A binder to this site has to grip a surface made largely of charged side chains. The target is RNA polymerase subunit Rpb4 from a Thermoplasmata archaeon, possibly just one domain of it. Its helices present lysines, aspartates and glutamates, all at home in water and costly to bury without a partner.

Target sequence: MRTSQKEAEKLIKALMEHERITESLAFKIVEIWPTHEDDVKAIFAKERFTLKDDEIKDIIQKVADHEKTTKK

The starting binder, a nanobody: DVQLVESGGGLVNPGGSLRLSCAASGRTFGIILMGWFRQAPGKEREFVVAIRRSGKKYDAVSLEGRFTISRDNAKNTVYLQINSLRPEDTAVYYCASSSYYGSDDPKEESEFQYWGQGTLVTVSS

Folding the sequences together gives this model.
């Protein structure tokens, strides 16, 4: 189930409140729609930094919270 | 989950100042918006100030800058500095947070996911 364009824009803006998440990374997160930690690690594989477990889990949770099928 | 606990409320004289604290606990890394609302007796809860993780601040124009929010990321804590206190500032002050972006001008209660229990500020003569 894909999220609405409006919810996708909000997800991008939410992700970009974190200093190390660029617009390019945020768009990639929306395109891939990661549900597992390995998906997130793959998105960030070429970056010069490594995400901590809490950061990875937060990305997954934010994606899940913007799912079209949620009560929003 | 995120839990918010306010502190610092109390009785103050008109013209005084007070600093409220809101400590966040739980999964705090995801928080991208924190703010303060207040509810005076017999009135609806109203927006006071908010701050995004990026540092951008929002305030209620009617409060004319007497209310300042700041953040201490190391302690997962935000502060509300209230200056030039007036009797009409008497209210329960609530801390609120969100991991959602919301709108570009996030001043509505619906933009905040988690709420504290509130801390009472009383301004007397």
């Amino acid at each position: 189930m894909r999220t609405s364009q409006k919810e996708a824009e909000k997800l991008i803006k939410a992700l970009m409140e974190h200093e190390r998440i660029t617009e390019s990374l945020a768009f990639k997160i929306v395109e891939i729609w990661p549900t597992h930690e390995d998906d997130v690690k793959a998105i960030f594989a070429k970056e010069r930094f490594t995400l901590k477990d809490d950061e990875i889990k937060d990305i997954i949770q934010k994606v899940a919270d913007h799912e079209k099928t949620t009560k929003k | 989950d995120v839990q918010l606990v306010e502190s610092g409320g109390g009785l103050v004289n008109p013209g005084g100042s007070l600093r409220l604290s809101c400590a966040a606990s739980g999964r705090t890394f995801g928080i991208i918006l924190m703010g303060w609302f207040r509810q005076a007796p017999g009135k609806e809860r109203e927006f006071v100030v908010a701050i995004r993780r990026s540092g951008k601040k929002y305030d209620a124009v009617s409060l004319e800058g007497r209310f300042t929010i700041s953040r201490d990321n190391a302690k997962n804590t935000v502060y509300l500095q209230i200056n030039s206190l007036r009797p009409e500032d008497t209210a329960v002050y609530y801390c609120a947070s969100s991991s959602y972006y919301g709108s570009d001008d996030p001043k509505e209660e619906s933009e905040f996911q988690y709420w504290g229990q509130g801390t009472l500020v009383t301004v007397s003569s």

Numbering runs sequentially along each chain, not by an antibody scheme. Every structure and binding effect here is computed, not measured.

The binder's CDR1 loop lies against target residues including H18, E55 and K62. CDR2 gathers around the target's E17, while CDR3 reaches its K13, A14 and D65. Each trial mutates the running best, initially the starting design.

## Trial 1: S54N and Y100V

Should S54N and Y100V be adopted, the target is predicted to be held more weakly. Binder S54 hydrogen-bonds to target E17, and binder Y100 packs against target D65. The variant has no reliable pose, so its contacts cannot tell us which mutation matters.

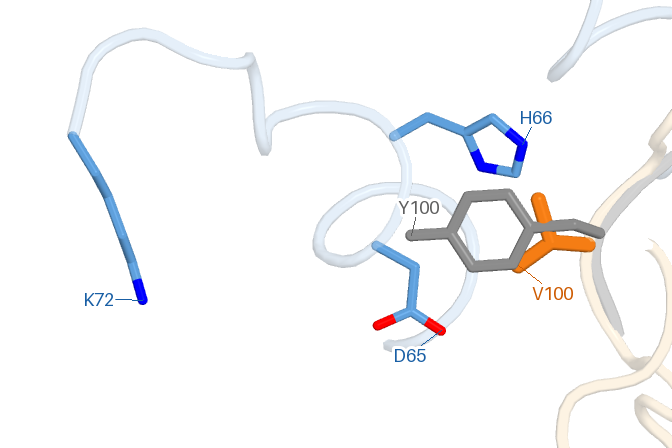
Y100V near target D65 and H66, with the old side chain gray, the new one orange and target residues blue. Here and below, any dashes link polar atoms that lie close in one sampled model; only those that persist from model to model count as bonds in the text.

## Trial 2: R27Q and Y101S

With R27Q and Y101S, predicted affinity worsens sharply. Glutamine removes a positive charge near target K57, while serine removes the ring that rests on target K13 and A14. Lost packing may outweigh any relief from repulsion, but the binder's placement is too uncertain to say.

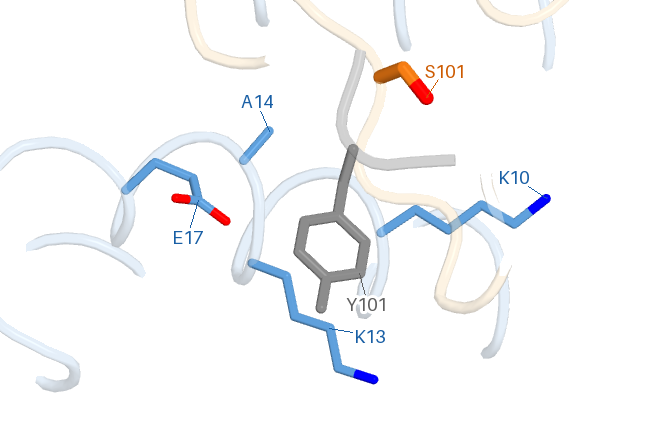
Y101S with target K10, K13, A14 and E17.

## Trial 3: I32M

The I32M change seems to hurt modelled binding badly. Binder I32 sits against target A14, E17 and H18, and with methionine no convincing complex forms. A compact, branched side chain probably suits this spot better than a long, flexible one.

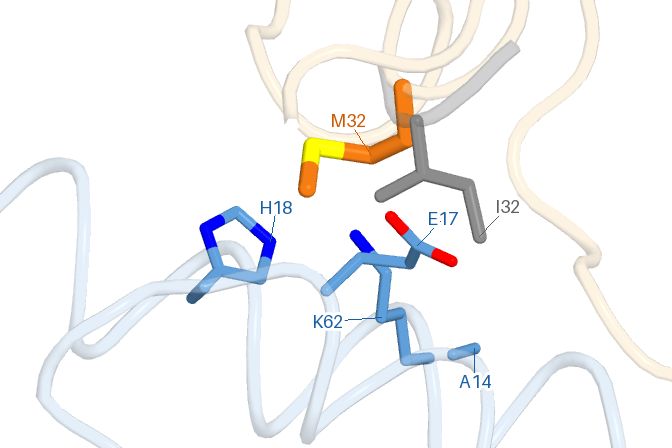
I32M laid onto the earlier design's pose, with target A14, E17 and H18.

## Trial 4: S54D

Given S54D, the model expects greatly diminished binding. The binder's serine hydrogen-bonds to target E17, and aspartate would put a second negative charge beside that glutamate. Repulsion is a reasonable inference, though there is no dependable pose to confirm it.

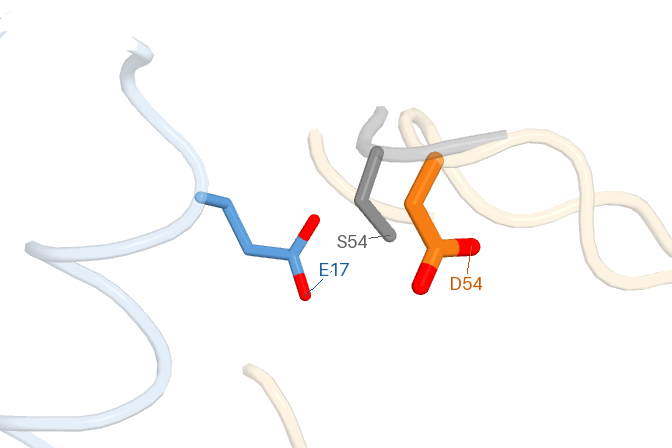
S54D beside target E17.

## Trial 5: S54G and Y101L

With S54G and Y101L in place, the predicted hold is far weaker. Glycine makes the binder's backbone more flexible beside target E17, and leucine replaces the flat ring on target K13 and A14. The variant docks only tentatively, and either mutation could be responsible.

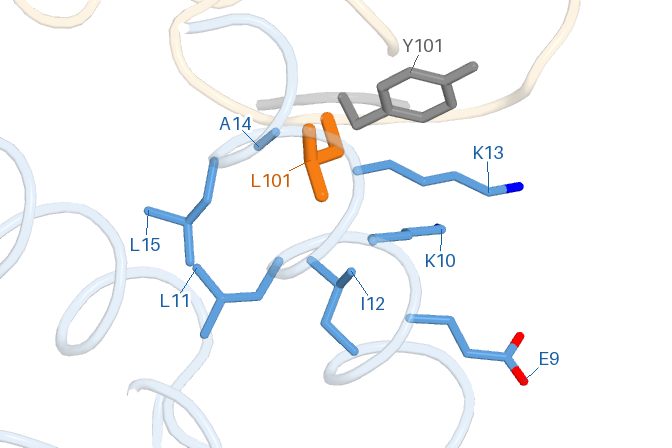
Y101L laid onto the earlier design's pose, near target K10, K13 and A14.

## Trial 6: F29K and D104R

Next come F29K and D104R, and computed affinity drops steeply. Lysine replaces a ring that packs against target H18, E55 and D58. Arginine turns the binder's salt bridge with target K13 into a pairing of like charges. That looks unfavorable, but no clear pose emerges and the two effects cannot be separated.

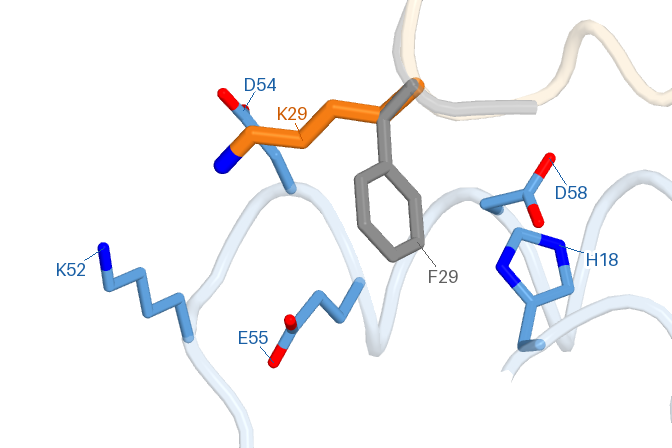
F29K laid onto the earlier design's pose, with target H18, E55 and D58.

## Trial 7: R52L and Y101D

The R52L and Y101D pair seems to do heavy damage to predicted binding. The binder gives up an arginine lying against target E17 and the ring covering target K13 and A14. Aspartate might in principle pair with a nearby lysine, but the model finds no settled arrangement.

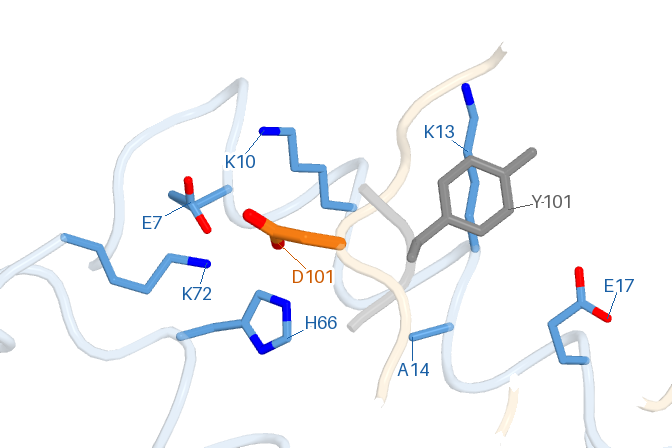
Y101D laid onto the earlier design's pose, near target K10, K13 and A14.

## Trial 8: G102A

Given G102A, the model expects much weaker binding and cannot place the binder with confidence. Binder G102 only grazes target K10, so contacts do not explain this. Perhaps CDR3 needs a backbone shape that glycine adopts most easily.

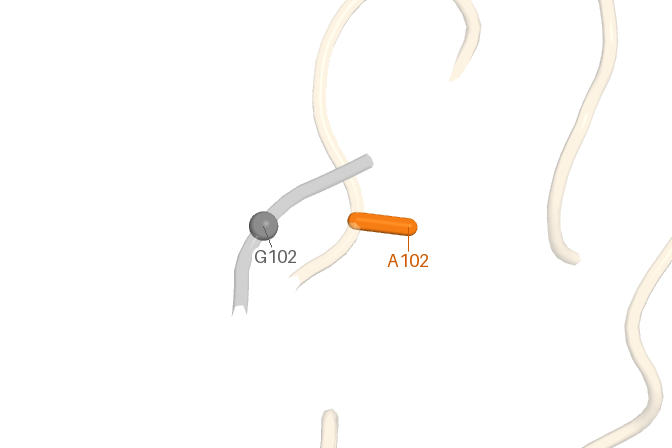
G102A laid onto the earlier design's pose, with no target residue close enough to draw.

## Trial 9: L33V and G102D

Should L33V and G102D be adopted, the predicted grip loosens greatly and the pose becomes uncertain. Binder L33 has no steady contact with the target, and G102 hardly meets target K10. The result fits a need for glycine at 102, although L33V may contribute.

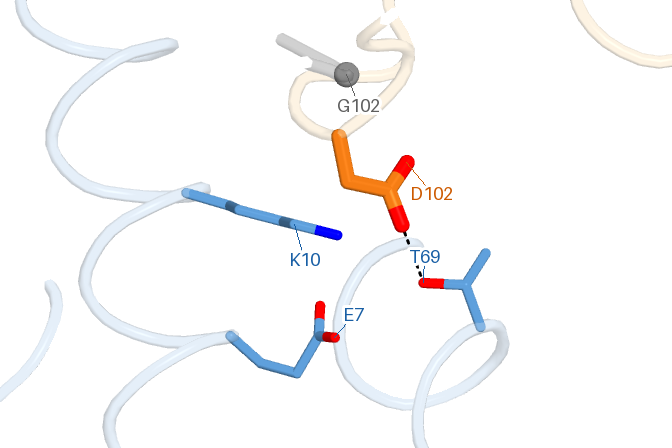
G102D with target E7, K10 and T69.

## Trial 10: F29N and Y101L

For F29N with Y101L, predicted affinity is much worse. The binder loses two aromatic rings, one against target H18, E55 and D58, the other against target K13 and A14. No trustworthy pose shows what takes their place.

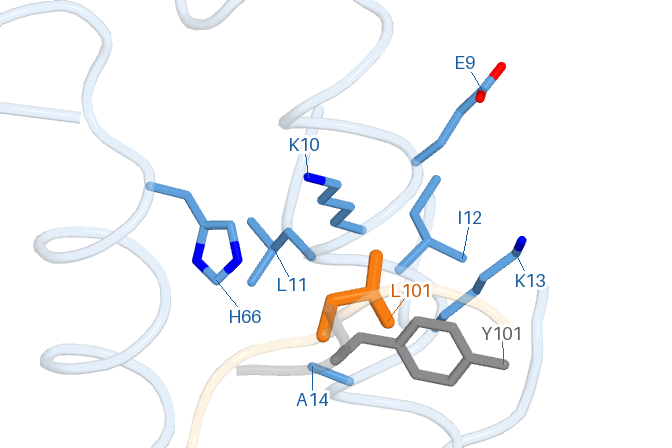
Y101L laid onto the earlier design's pose, beside target K10, K13 and A14.

## Trial 11: F29Y and I32V

The F29Y and I32V changes seem to hurt modelled binding severely. One adds a hydroxyl near target E55 and D58, and the other trims a carbon from the side chain on target A14, E17 and H18. Both are conservative, yet the complex becomes ill-defined, leaving the cause open.

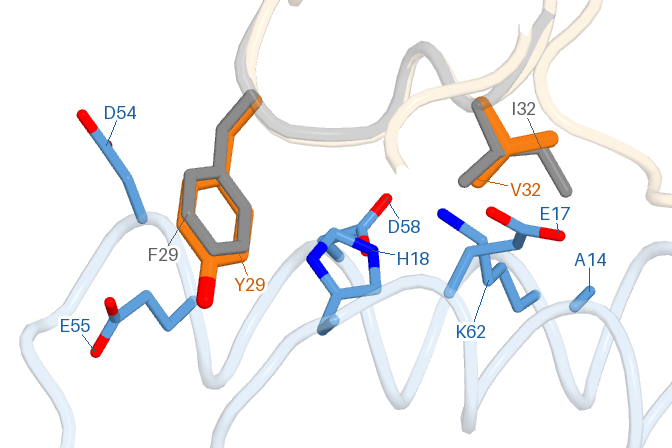
F29Y and I32V laid onto the earlier design's pose, with target A14, E17, H18, E55 and D58.

## Trial 12: F29L and Y100L

Given F29L and Y100L, the model expects improved binding. Binder L29 packs against target D54 and E55, where phenylalanine met H18, E55 and D58. Binder L100 keeps the contact with target D65. Smaller aliphatic groups may fit better against these acidic side chains, though neither mutation can take the credit alone. Both carry forward into the new running best.

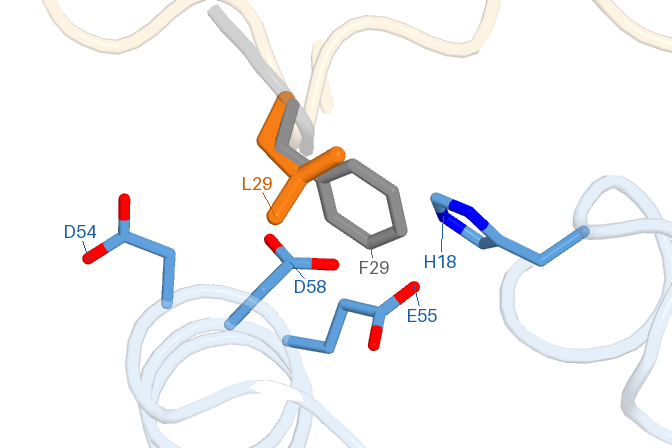
F29L with target H18, D54, E55 and D58.

## Trial 13: R53A and S54T

With R53A and S54T adopted, the target is predicted to be held far more weakly. Both new residues pack on target E17 and make backbone hydrogen bonds to it, and binder R52 gains a salt bridge there. However, R53's packing and hydrogen bond with target H18 disappear, as do one of S54's hydrogen bonds and binder Y101's contact with target K10. Losing H18 is a plausible cause, but threonine may share the blame.

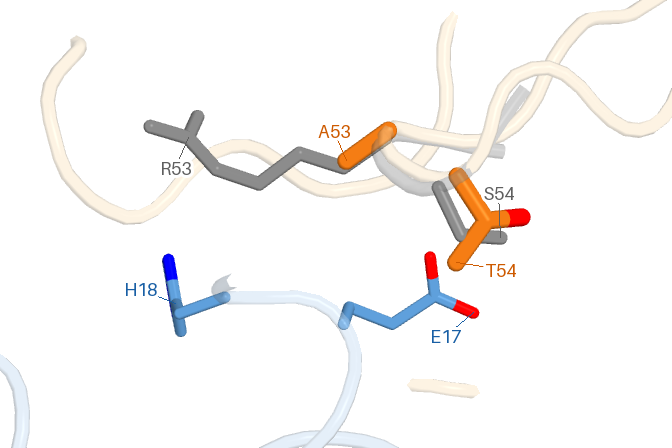
R53A and S54T with target E17 and H18.

## Trial 14: L29V

With L29V, computed affinity improves. Valine keeps leucine's contacts with target D54 and E55 and adds D58, while binder Y101 loses touch with target K10. The shorter, branched side chain may let CDR1 settle more snugly against the acidic helix. This variant becomes the running best.

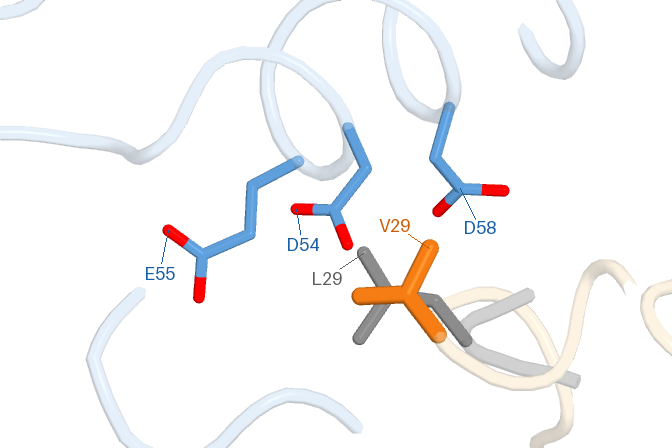
L29V against target D54, E55 and D58.

## Trial 15: V29L and K107Y

The V29L and K107Y combination seems to hurt predicted binding greatly. Restoring leucine gives up the contact with target D58, consistent with the previous trial. Neither lysine nor tyrosine at binder position 107 steadily touches the target, so contacts do not explain any added cost there.

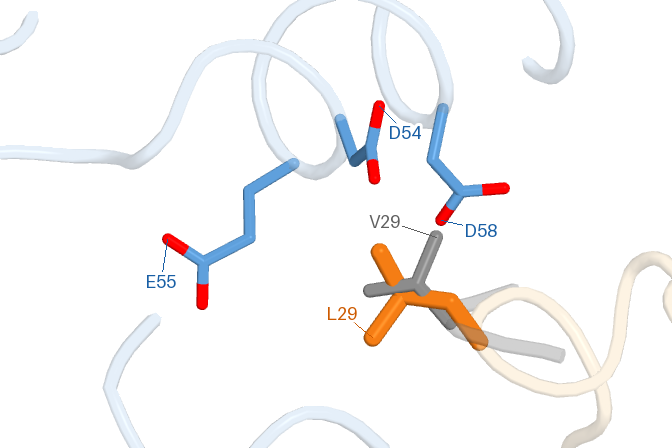
V29L with target D54, E55 and D58.

## Trial 16: S54A

Given S54A, the model expects essentially unaltered binding. Alanine keeps the backbone hydrogen bond to target E17 and replaces serine's other hydrogen bond with packing. The hydroxyl therefore looks dispensable, and a small, neutral side chain may be what counts. The running best keeps serine.

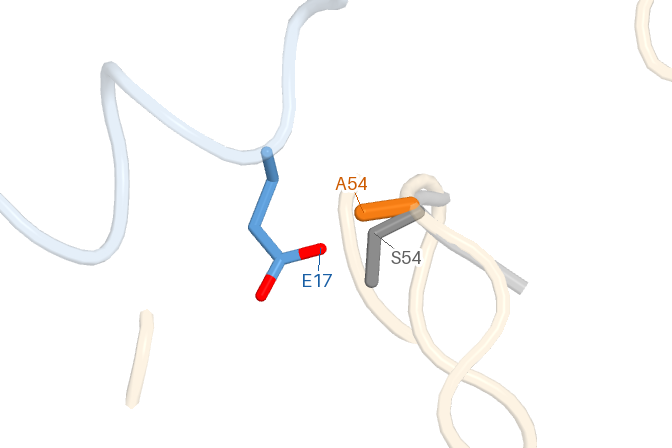
S54A beside target E17.

## Trial 17: S99G

Should S99G be adopted, the predicted hold weakens drastically, with no secure pose. Binder S99 merely brushes target K62, too little to explain the result. Glycine may leave CDR3 too flexible to position its neighbors.

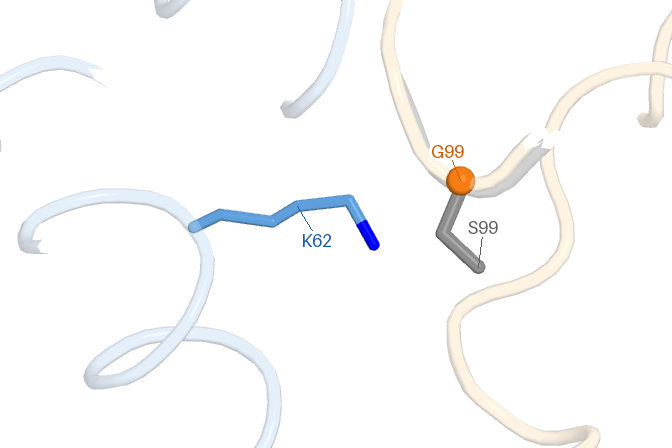
S99G laid onto the earlier design's pose, near target K62.

## Trial 18: G30E and S99H

With G30E and S99H, computed affinity falls a long way. Binder G30 makes a backbone hydrogen bond to target K62, which S99 also lightly touches. Larger side chains could crowd this spot, but the variant's position is unresolved and neither mutation is isolated.

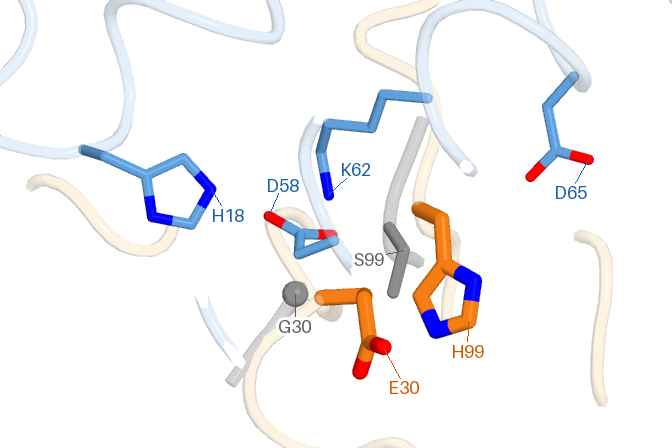
G30E and S99H with target H18, D58, K62 and D65.

## What the target wants

The overall best is the design from trial 14, carrying F29V and Y100L relative to the start. Its predicted binding is far better than the starting design's, although its modelled interface is only moderately confident.

Final sequence: DVQLVESGGGLVNPGGSLRLSCAASGRTVGIILMGWFRQAPGKEREFVVAIRRSGKKYDAVSLEGRFTISRDNAKNTVYLQINSLRPEDTAVYYCASSSLYGSDDPKEESEFQYWGQGTLVTVSS

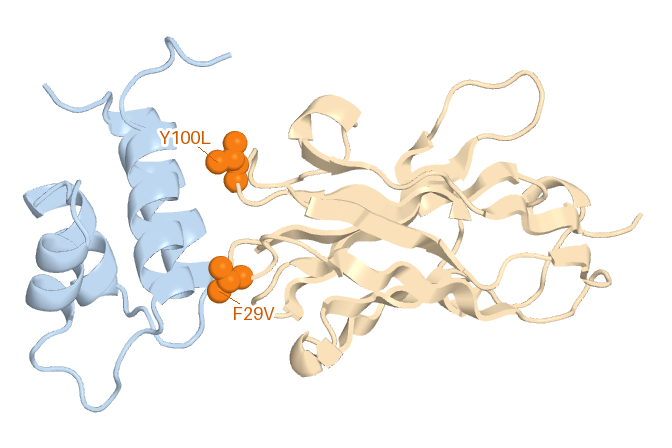
The final complex, with the target pale blue, the binder pale orange and the side chains that differ from the start as orange spheres.

The predictions favor compact aliphatic side chains on this charged surface: binder V29 against target D54, E55 and D58, and binder I32 against target A14, E17 and H18. Leucine at binder position 100 also fits against target D65, though it is never tested alone.

Around target E17 and H18, they favor keeping the binder's R52 and R53, with serine or alanine at 54. They also favor retaining binder G30 for its backbone bond to target K62, Y101 over target K13 and A14, and D104 as K13's salt-bridge partner. The evidence for G30, R52, R53, Y101 and D104 comes only from paired mutations.

The clearest things to avoid in the binder, each predicted to be very costly on its own, are aspartate at 54, methionine at 32, glycine at 99 and alanine at 102. Positions 99 and 102 scarcely meet the target, which suggests that preserving the shape of CDR3 matters alongside its direct contacts.